The surface that this binder covered on the ascorbate-specific PTS system EIIA component from Actinomycetes was built partly from helices and partly from loops. The helices presented leucine, valine and isoleucine among glutamines and charged residues, while the loops supplied a tyrosine, methionines, valines and histidines.

The target had this sequence: MTATPDPVPSPELLGTRIAATDWTDAVRAAGQLLVDAGRCTTGYVEAMQDAVRDLGPYMVVAPGVAMPHARPESGVLAPGVAIVTLASPVAFGHAANDPVDLVIAFAAIDKDAHLATLQRIVSLIQDDATLGALRSAPDETTAAAILRDHHDPALNPSRSQQ

The starting design, a 65-residue minibinder, had this one: MPPTLPQKLDRLARVLFAQFLLDALDDPDKFAELRRFVVEGFPEFAGHWEEFLRHFERVVEELRQ

Backbone model:
């Protein structure tokens, strides 16, 4: 970890055009990136899947975008965001925003520490052009560059003035 | 086409519902936290609190059914 928070997920927290057979598999794909990076346990990934089973697809927050999340007590070890795009979209069961082809798995330790992360996620999901570019990205290096361009005001001045 | 203000407020409401899950409208301390997150955390929406709240209440009602 650097001395300052990195606003863009590094390539090990990105997955592009991931094959997923259903929503359970899609959540696992994004959650496993967090597990492999030491940000949460497999129990946390299971908790995210259980939330969908118990409460329905409330985490499908924009057209094609799911943001699975669970209580930190279920196994968050460190803050993190993983972003995957899916090779084929999957149904979560959301009446308006299905099917999903972009999953943003989110792990946070406490509510105050993660406001900046929520602001970044909200900024991203409000930017349909960036979401479209991510969906077309062929690899994690390209996805990282797209996210960096979205975040960096010097490279995209029109976005910095939103 | 960029999303419209109502679309942006709907997406914000769904993200914050997922974060604050179920209790914000029924608990004064949670309601104050939700208002703080919107007004302080998302300045572009701070002037639209009442409209945001209608979207949030709609999302809550979807789950309660």
């Amino acid at each position: 970890m650097t001395a300052t928070p990195d606003p863009v997920p590094s390539p090990e927290l990105l997955g592009t055009r991931i094959a997923a057979t259903d929503w359970t598999d899609a959540v696992r794909a994004a959650g496993q990136l967090l597990v492999d990076a030491g940000r949460c346990t497999t129990g946390y990934v299971e908790a995210m899947q259980d939330a969908v089973r118990d409460l329905g697809p409330y985490m499908v927050v924009a057209p094609g975008v799911a943001m699975p999340h669970a209580r930190p007590e279920s196994g968050v070890l460190a803050p993190g965001v993983a972003i995957v795009t899916l090779a084929s979209p999957v149904a979560f069961g959301h009446a308006a925003n299905d099917p999903v082809d972009l999953v943003i798995a989110f792990a946070a330790i406490d509510k105050d520490a993660h406001l900046a992360t929520l602001q970044r996620i909200v900024s991203l999901i409000q930017d349909d052009a960036t979401l479209g570019a991510l969906r077309s990205a062929p690899d994690e290096t390209t996805a990282a560059a797209i996210l960096r361009d979205h975040h960096d005001p010097a490279l995209n001045p029109s976005r910095s003035q939103q | 086409m960029p999303p419209t203000l109502p679309q942006k407020l709907d997406r914000l409401a769904r993200v914050l519902f997922a974060q604050f899950l179920l209790d914000a409208l029924d608990d004064p301390d949670k309601f104050a936290e939700l208002r703080r997150f919107v007004v302080e955390g998302f300045p572009e929406f701070a002037g639209h609190w009442e409209e945001f709240l209608r979207h949030f209440e709609r999302v809550v009602e979807e789950l309660r059914q």

The binder's first helix lay across target residues Y58, V61, M67, V122 and Q126, while its third helix and the following loop met the target helix bearing K111, L115, L118 and Q119. All structures and binding effects described here were computed, and none was measured. Each mutant was made from the best design so far, called the incumbent, and compared with it.

The first mutant carried M1S, at the binder's N-terminus, where methionine only grazed target D128. It outperformed the starting design in silico and became the incumbent. Serine made the same marginal contact, so the interface offered no clear explanation for the gain.

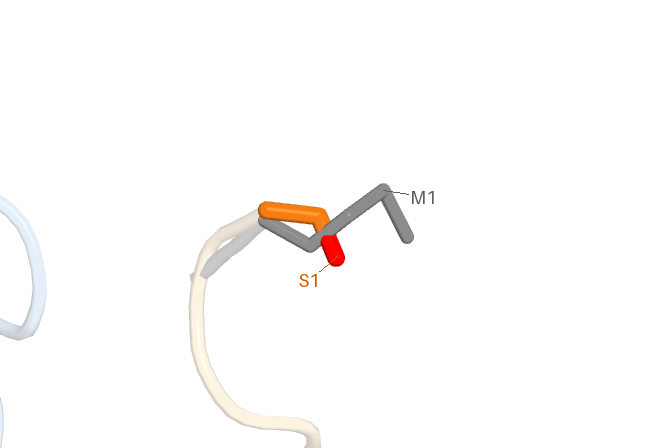
The M1S replacement is shown with the old side chain in gray and the new one in orange; target residues, blue in these close-ups, were too distant to draw here. Throughout, dashed lines are the polar contacts of just the one model drawn; the text counts only contacts that most of the models share.

The next mutant combined R14S in the first helix with G41T in the third. Binder R14 had rested against target V61 and hydrogen-bonded to H94, while the backbone of G41 had hydrogen-bonded to target Q119. The pair was predicted to weaken binding greatly and was dropped. S14 still touched V61 but lacked the bond to H94, and T41 kept its backbone bond while adding packing against Q119. Binder L63 also lost contact with target L55. The missing hydrogen bond was a plausible cause, although the two replacements could not be judged separately.

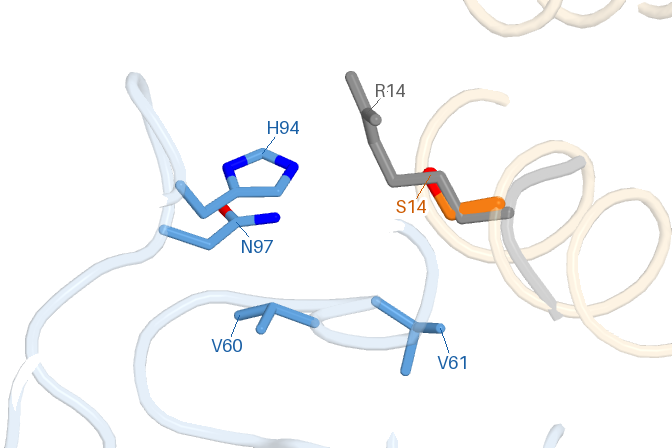
The R14S replacement is shown beside target V60, V61, H94 and N97.

L25A shortened a leucine in the second helix that had only brushed target R71. The mutant scored about level with the incumbent and was not kept. Alanine had no lasting contact with the target, suggesting that the leucine had contributed little to the interface.

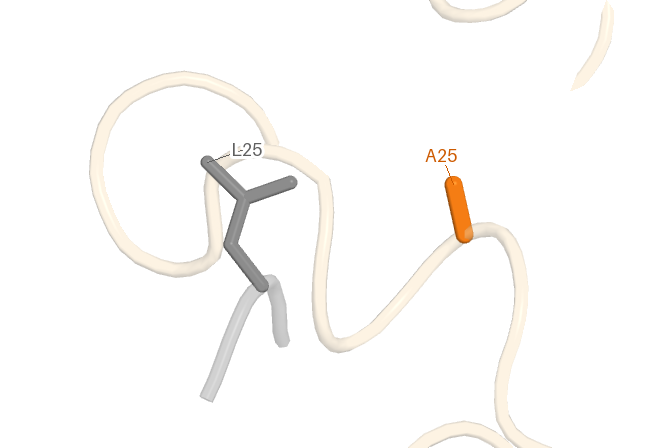
L25A is shown with the old binder laid onto the new pose and no target residue near enough to draw.

R11L replaced a first-helix arginine that had packed against target A62, I125 and Q126, hydrogen-bonded to the I125 backbone and formed a salt bridge with D128. This mutant scored far below the incumbent. Leucine touched target V61, I125 and Q126, but its hydrocarbon side chain could make neither polar interaction. Binder K8 and R14 also lost their hydrogen bonds to the target, and binder L12 lost its contact with target V122. The arginine probably helped position this whole stretch of helix.

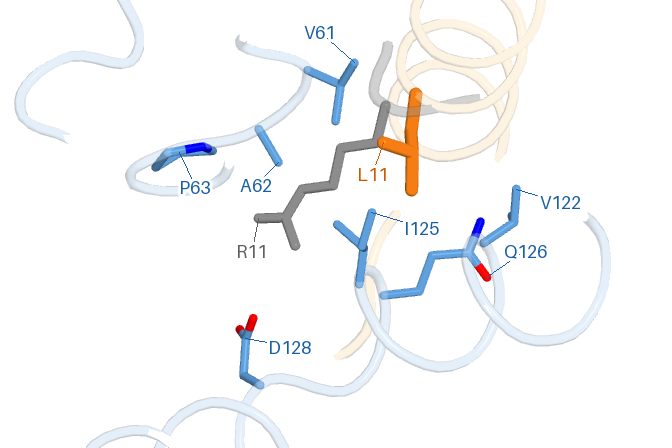
R11L is shown among target V61, A62, P63, V122, I125, Q126 and D128.

Farther along the first helix, A18Y replaced an alanine that had touched target Y58 and made a backbone hydrogen bond to H69. The replacement was predicted to destabilize the complex severely, so alanine stayed. Tyrosine contacted target Y58, M59 and H69 and hydrogen-bonded to the H69 backbone, while binder L63 gained contact with Y58. These added contacts did not explain the decline, though the large ring may have fitted only with strain.

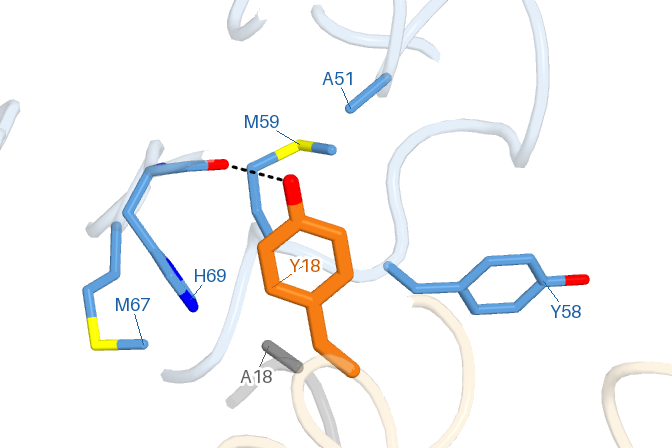
A18Y is shown with target A51, Y58, M59, M67 and H69.

F42Y added a hydroxyl to a phenylalanine in the loop after the third helix, where the ring had lain against target L118, Q119 and V122. The mutant underperformed the incumbent in silico. Tyrosine retained Q119 and V122 but lost L118, perhaps because a polar hydroxyl was poorly suited to this largely nonpolar patch.

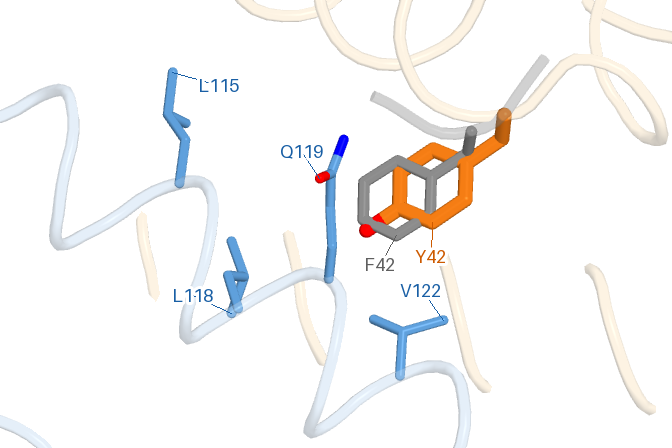
F42Y is shown against target L115, L118, Q119 and V122.

K8I changed a first-helix lysine that had both packed against target Q126 and bonded to it through the backbone. Predicted binding was essentially unchanged, and the incumbent stood. Isoleucine preserved both interactions, which suggested that neither required the lysine's charge.

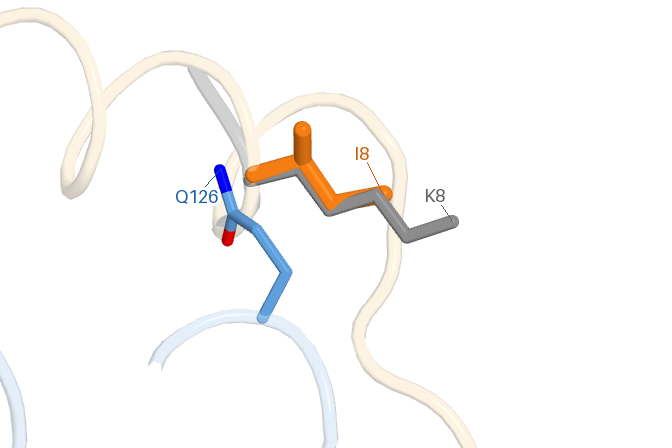
K8I is shown next to target Q126.

In the third helix, F37I replaced a phenylalanine that had leaned on target L115 and L118. This mutant was predicted to strengthen binding, and F37I joined M1S in the incumbent. Isoleucine made only glancing contact with L115, so added packing could not account for the gain. A smaller side chain may have let the helix settle more comfortably.

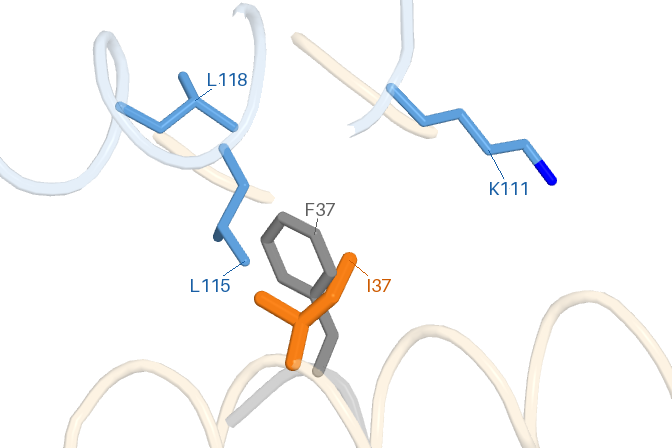
F37I is shown near target K111, L115 and L118.

F17Y altered a first-helix ring that had rested on target Y58. The mutant scored on a par with the incumbent and was not carried forward. Tyrosine kept that contact, while binder L63 shifted from target L55 to Y58. Either aromatic ring apparently served at this position.

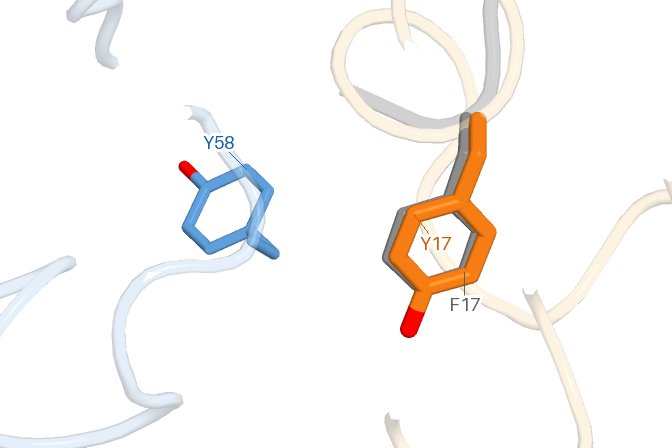
F17Y is shown alongside target Y58.

F45H placed histidine in the loop after the third helix, where phenylalanine had scarcely reached target Q126. The replacement was predicted to destabilize the complex and was discarded. Histidine hydrogen-bonded to Q126, while binder R11 exchanged its packing against Q126 for target I125. Binder D26 gained a salt bridge with target R71, but binder K30 came close to the like-charged target K111. That repulsion, or the loss of a hydrophobic ring supporting the binder's fold, may have outweighed the new bonds.

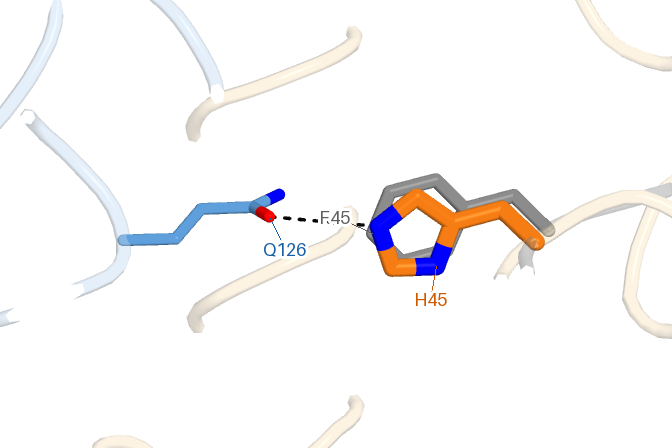
F45H is shown beside target Q126.

R14A, on its own, trimmed the arginine that had contacted target V61 and hydrogen-bonded to H94. The mutant scored below the incumbent. Alanine still touched V61 but could not bond to H94. Elsewhere, binder R11 gained contact with target I125, and binder L63 lost target L55. As with serine earlier, touching V61 seemed insufficient without the arginine's long polar reach.

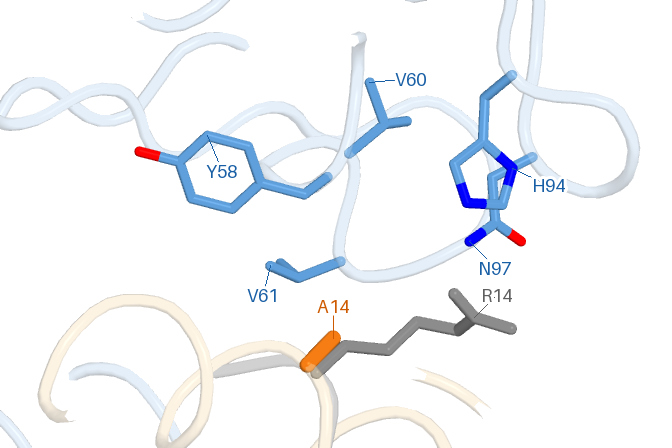
R14A is shown with target Y58, V60, V61, H94 and N97.

Another mutant paired A18V in the first helix with L63V in the fourth. In the incumbent, A18 had touched target Y58, and L63 had touched target L55. Together the replacements were predicted to stabilize the complex, and both were carried forward. V18 reached target Y58, M59, M67 and H69, V63 kept the L55 contact, and binder E33 gained a salt bridge with target K111. Valine plausibly filled space that alanine left empty without the bulk of tyrosine, but its contribution was not separated from that of L63V.

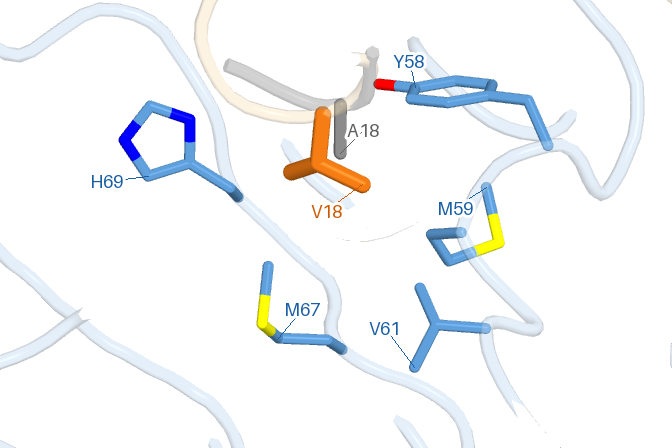
A18V is shown among target Y58, M59, V61, M67 and H69.

D29E and F42L came together. D29, in the third helix, had made no persistent target contact, whereas F42 now lay against target Q119 and V122. The mutant performed about as well as the incumbent in silico, and neither replacement was retained. E29 likewise found no steady partner, and L42 touched only Q119. Binder V15 lost target V122, and the salt bridge from binder E33 disappeared. The contacts did not reveal why these losses were tolerated.

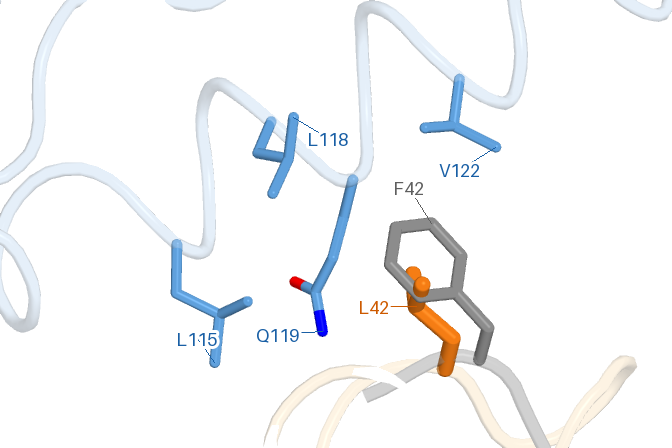
F42L is shown against target L115, L118, Q119 and V122.

E33K with F42A reversed the charge of the third-helix glutamate that had paired with target K111 and removed the ring that had covered target Q119 and V122. This mutant underperformed the incumbent in silico by a wide margin. It could not be placed reliably on the target, so its contacts were unknown. Repulsion between lysines and lost hydrophobic packing were both reasonable explanations, and neither was tested alone.

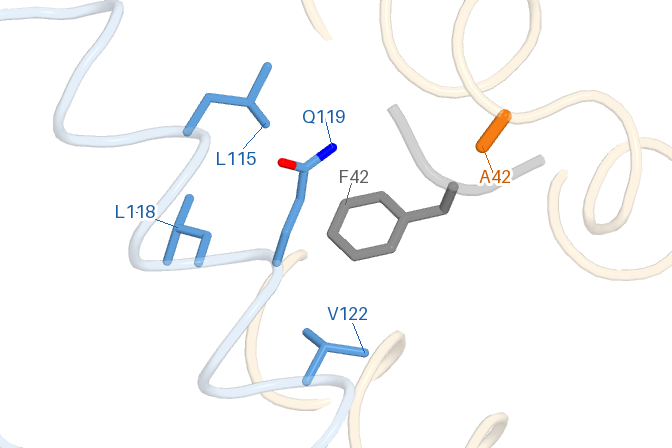
F42A is shown with the mutant laid onto the earlier design's pose, near target L115, L118, Q119 and V122.

R36D and G41N both altered the third helix. R36 had lacked a regular partner on the target, while G41 had made its backbone bond to target Q119. The combination was predicted to weaken binding and was set aside. D36 also lacked a partner. N41 kept the backbone bond and packed against target L115 and Q119, while binder V63 lost target L55. A side chain at position 41 may have nudged the binder out of place, as threonine might have done earlier, but the charge reversal could also have mattered.

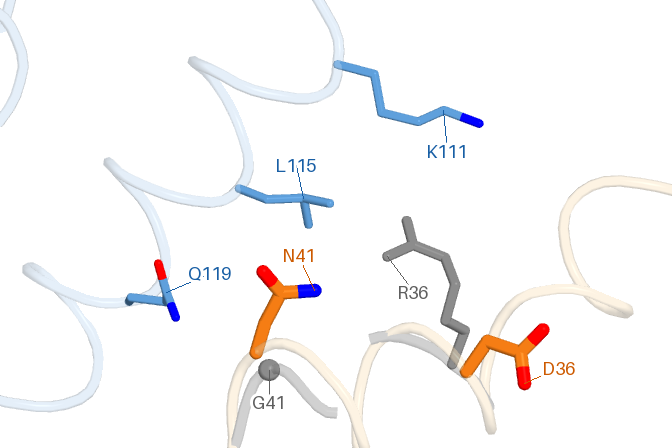
G41N and R36D are shown with target K111, L115 and Q119.

R14T put a short, branched side chain in place of the arginine that had spanned target V61 and H94. The mutant scored below the incumbent. Threonine retained V61 without bonding to H94, and binder V63 lost target L55. The same pattern had accompanied serine and alanine, supporting the inference that length and hydrogen bonding mattered here.

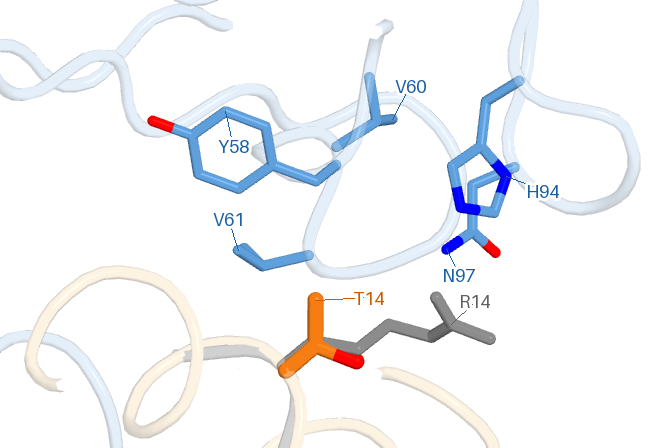
R14T is shown beside target Y58, V60, V61, H94 and N97.

The best design overall carried M1S, A18V, F37I and L63V. It scored far above the starting design, and its interface was predicted with confidence.

Its sequence was: SPPTLPQKLDRLARVLFVQFLLDALDDPDKFAELRRIVVEGFPEFAGHWEEFLRHFERVVEEVRQ

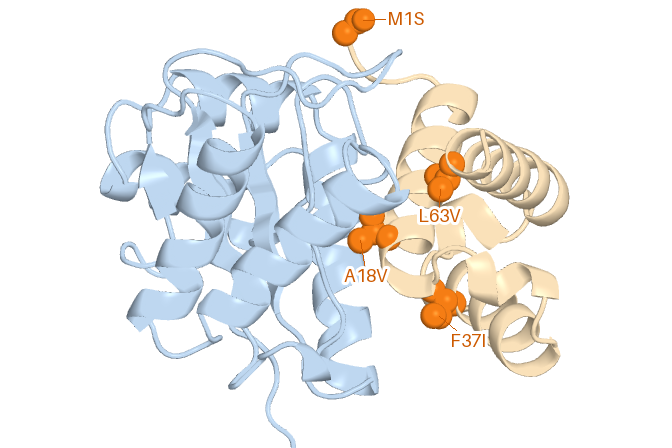
The whole final complex is shown with the target in pale blue, the binder in pale orange and the side chains that differ from the start as orange spheres.

For this target, the predictions favored a first helix combining long polar side chains with compact hydrophobic packing. Binder R11 engaged target D128 and the I125 backbone, and binder R14 reached target H94. Binder L12 and V15 covered target V122, with V15 also meeting V61 and M67, and either phenylalanine or tyrosine at position 17 suited target Y58. Valine at position 18, tested together with valine at 63, fitted among target Y58, M59, M67 and H69.

Around the third helix, the favored design had glutamate at 33 opposite target K111, isoleucine at 37, glycine at 41 bonded to target Q119, and a nonpolar side chain at 42. The predictions argued against replacing either first-helix arginine with a shorter residue, against tyrosine at 18 or 42, and against histidine at 45. With less certainty, because they appeared only in double mutants, a side chain at 41, lysine at 33 and alanine at 42 were also disfavored.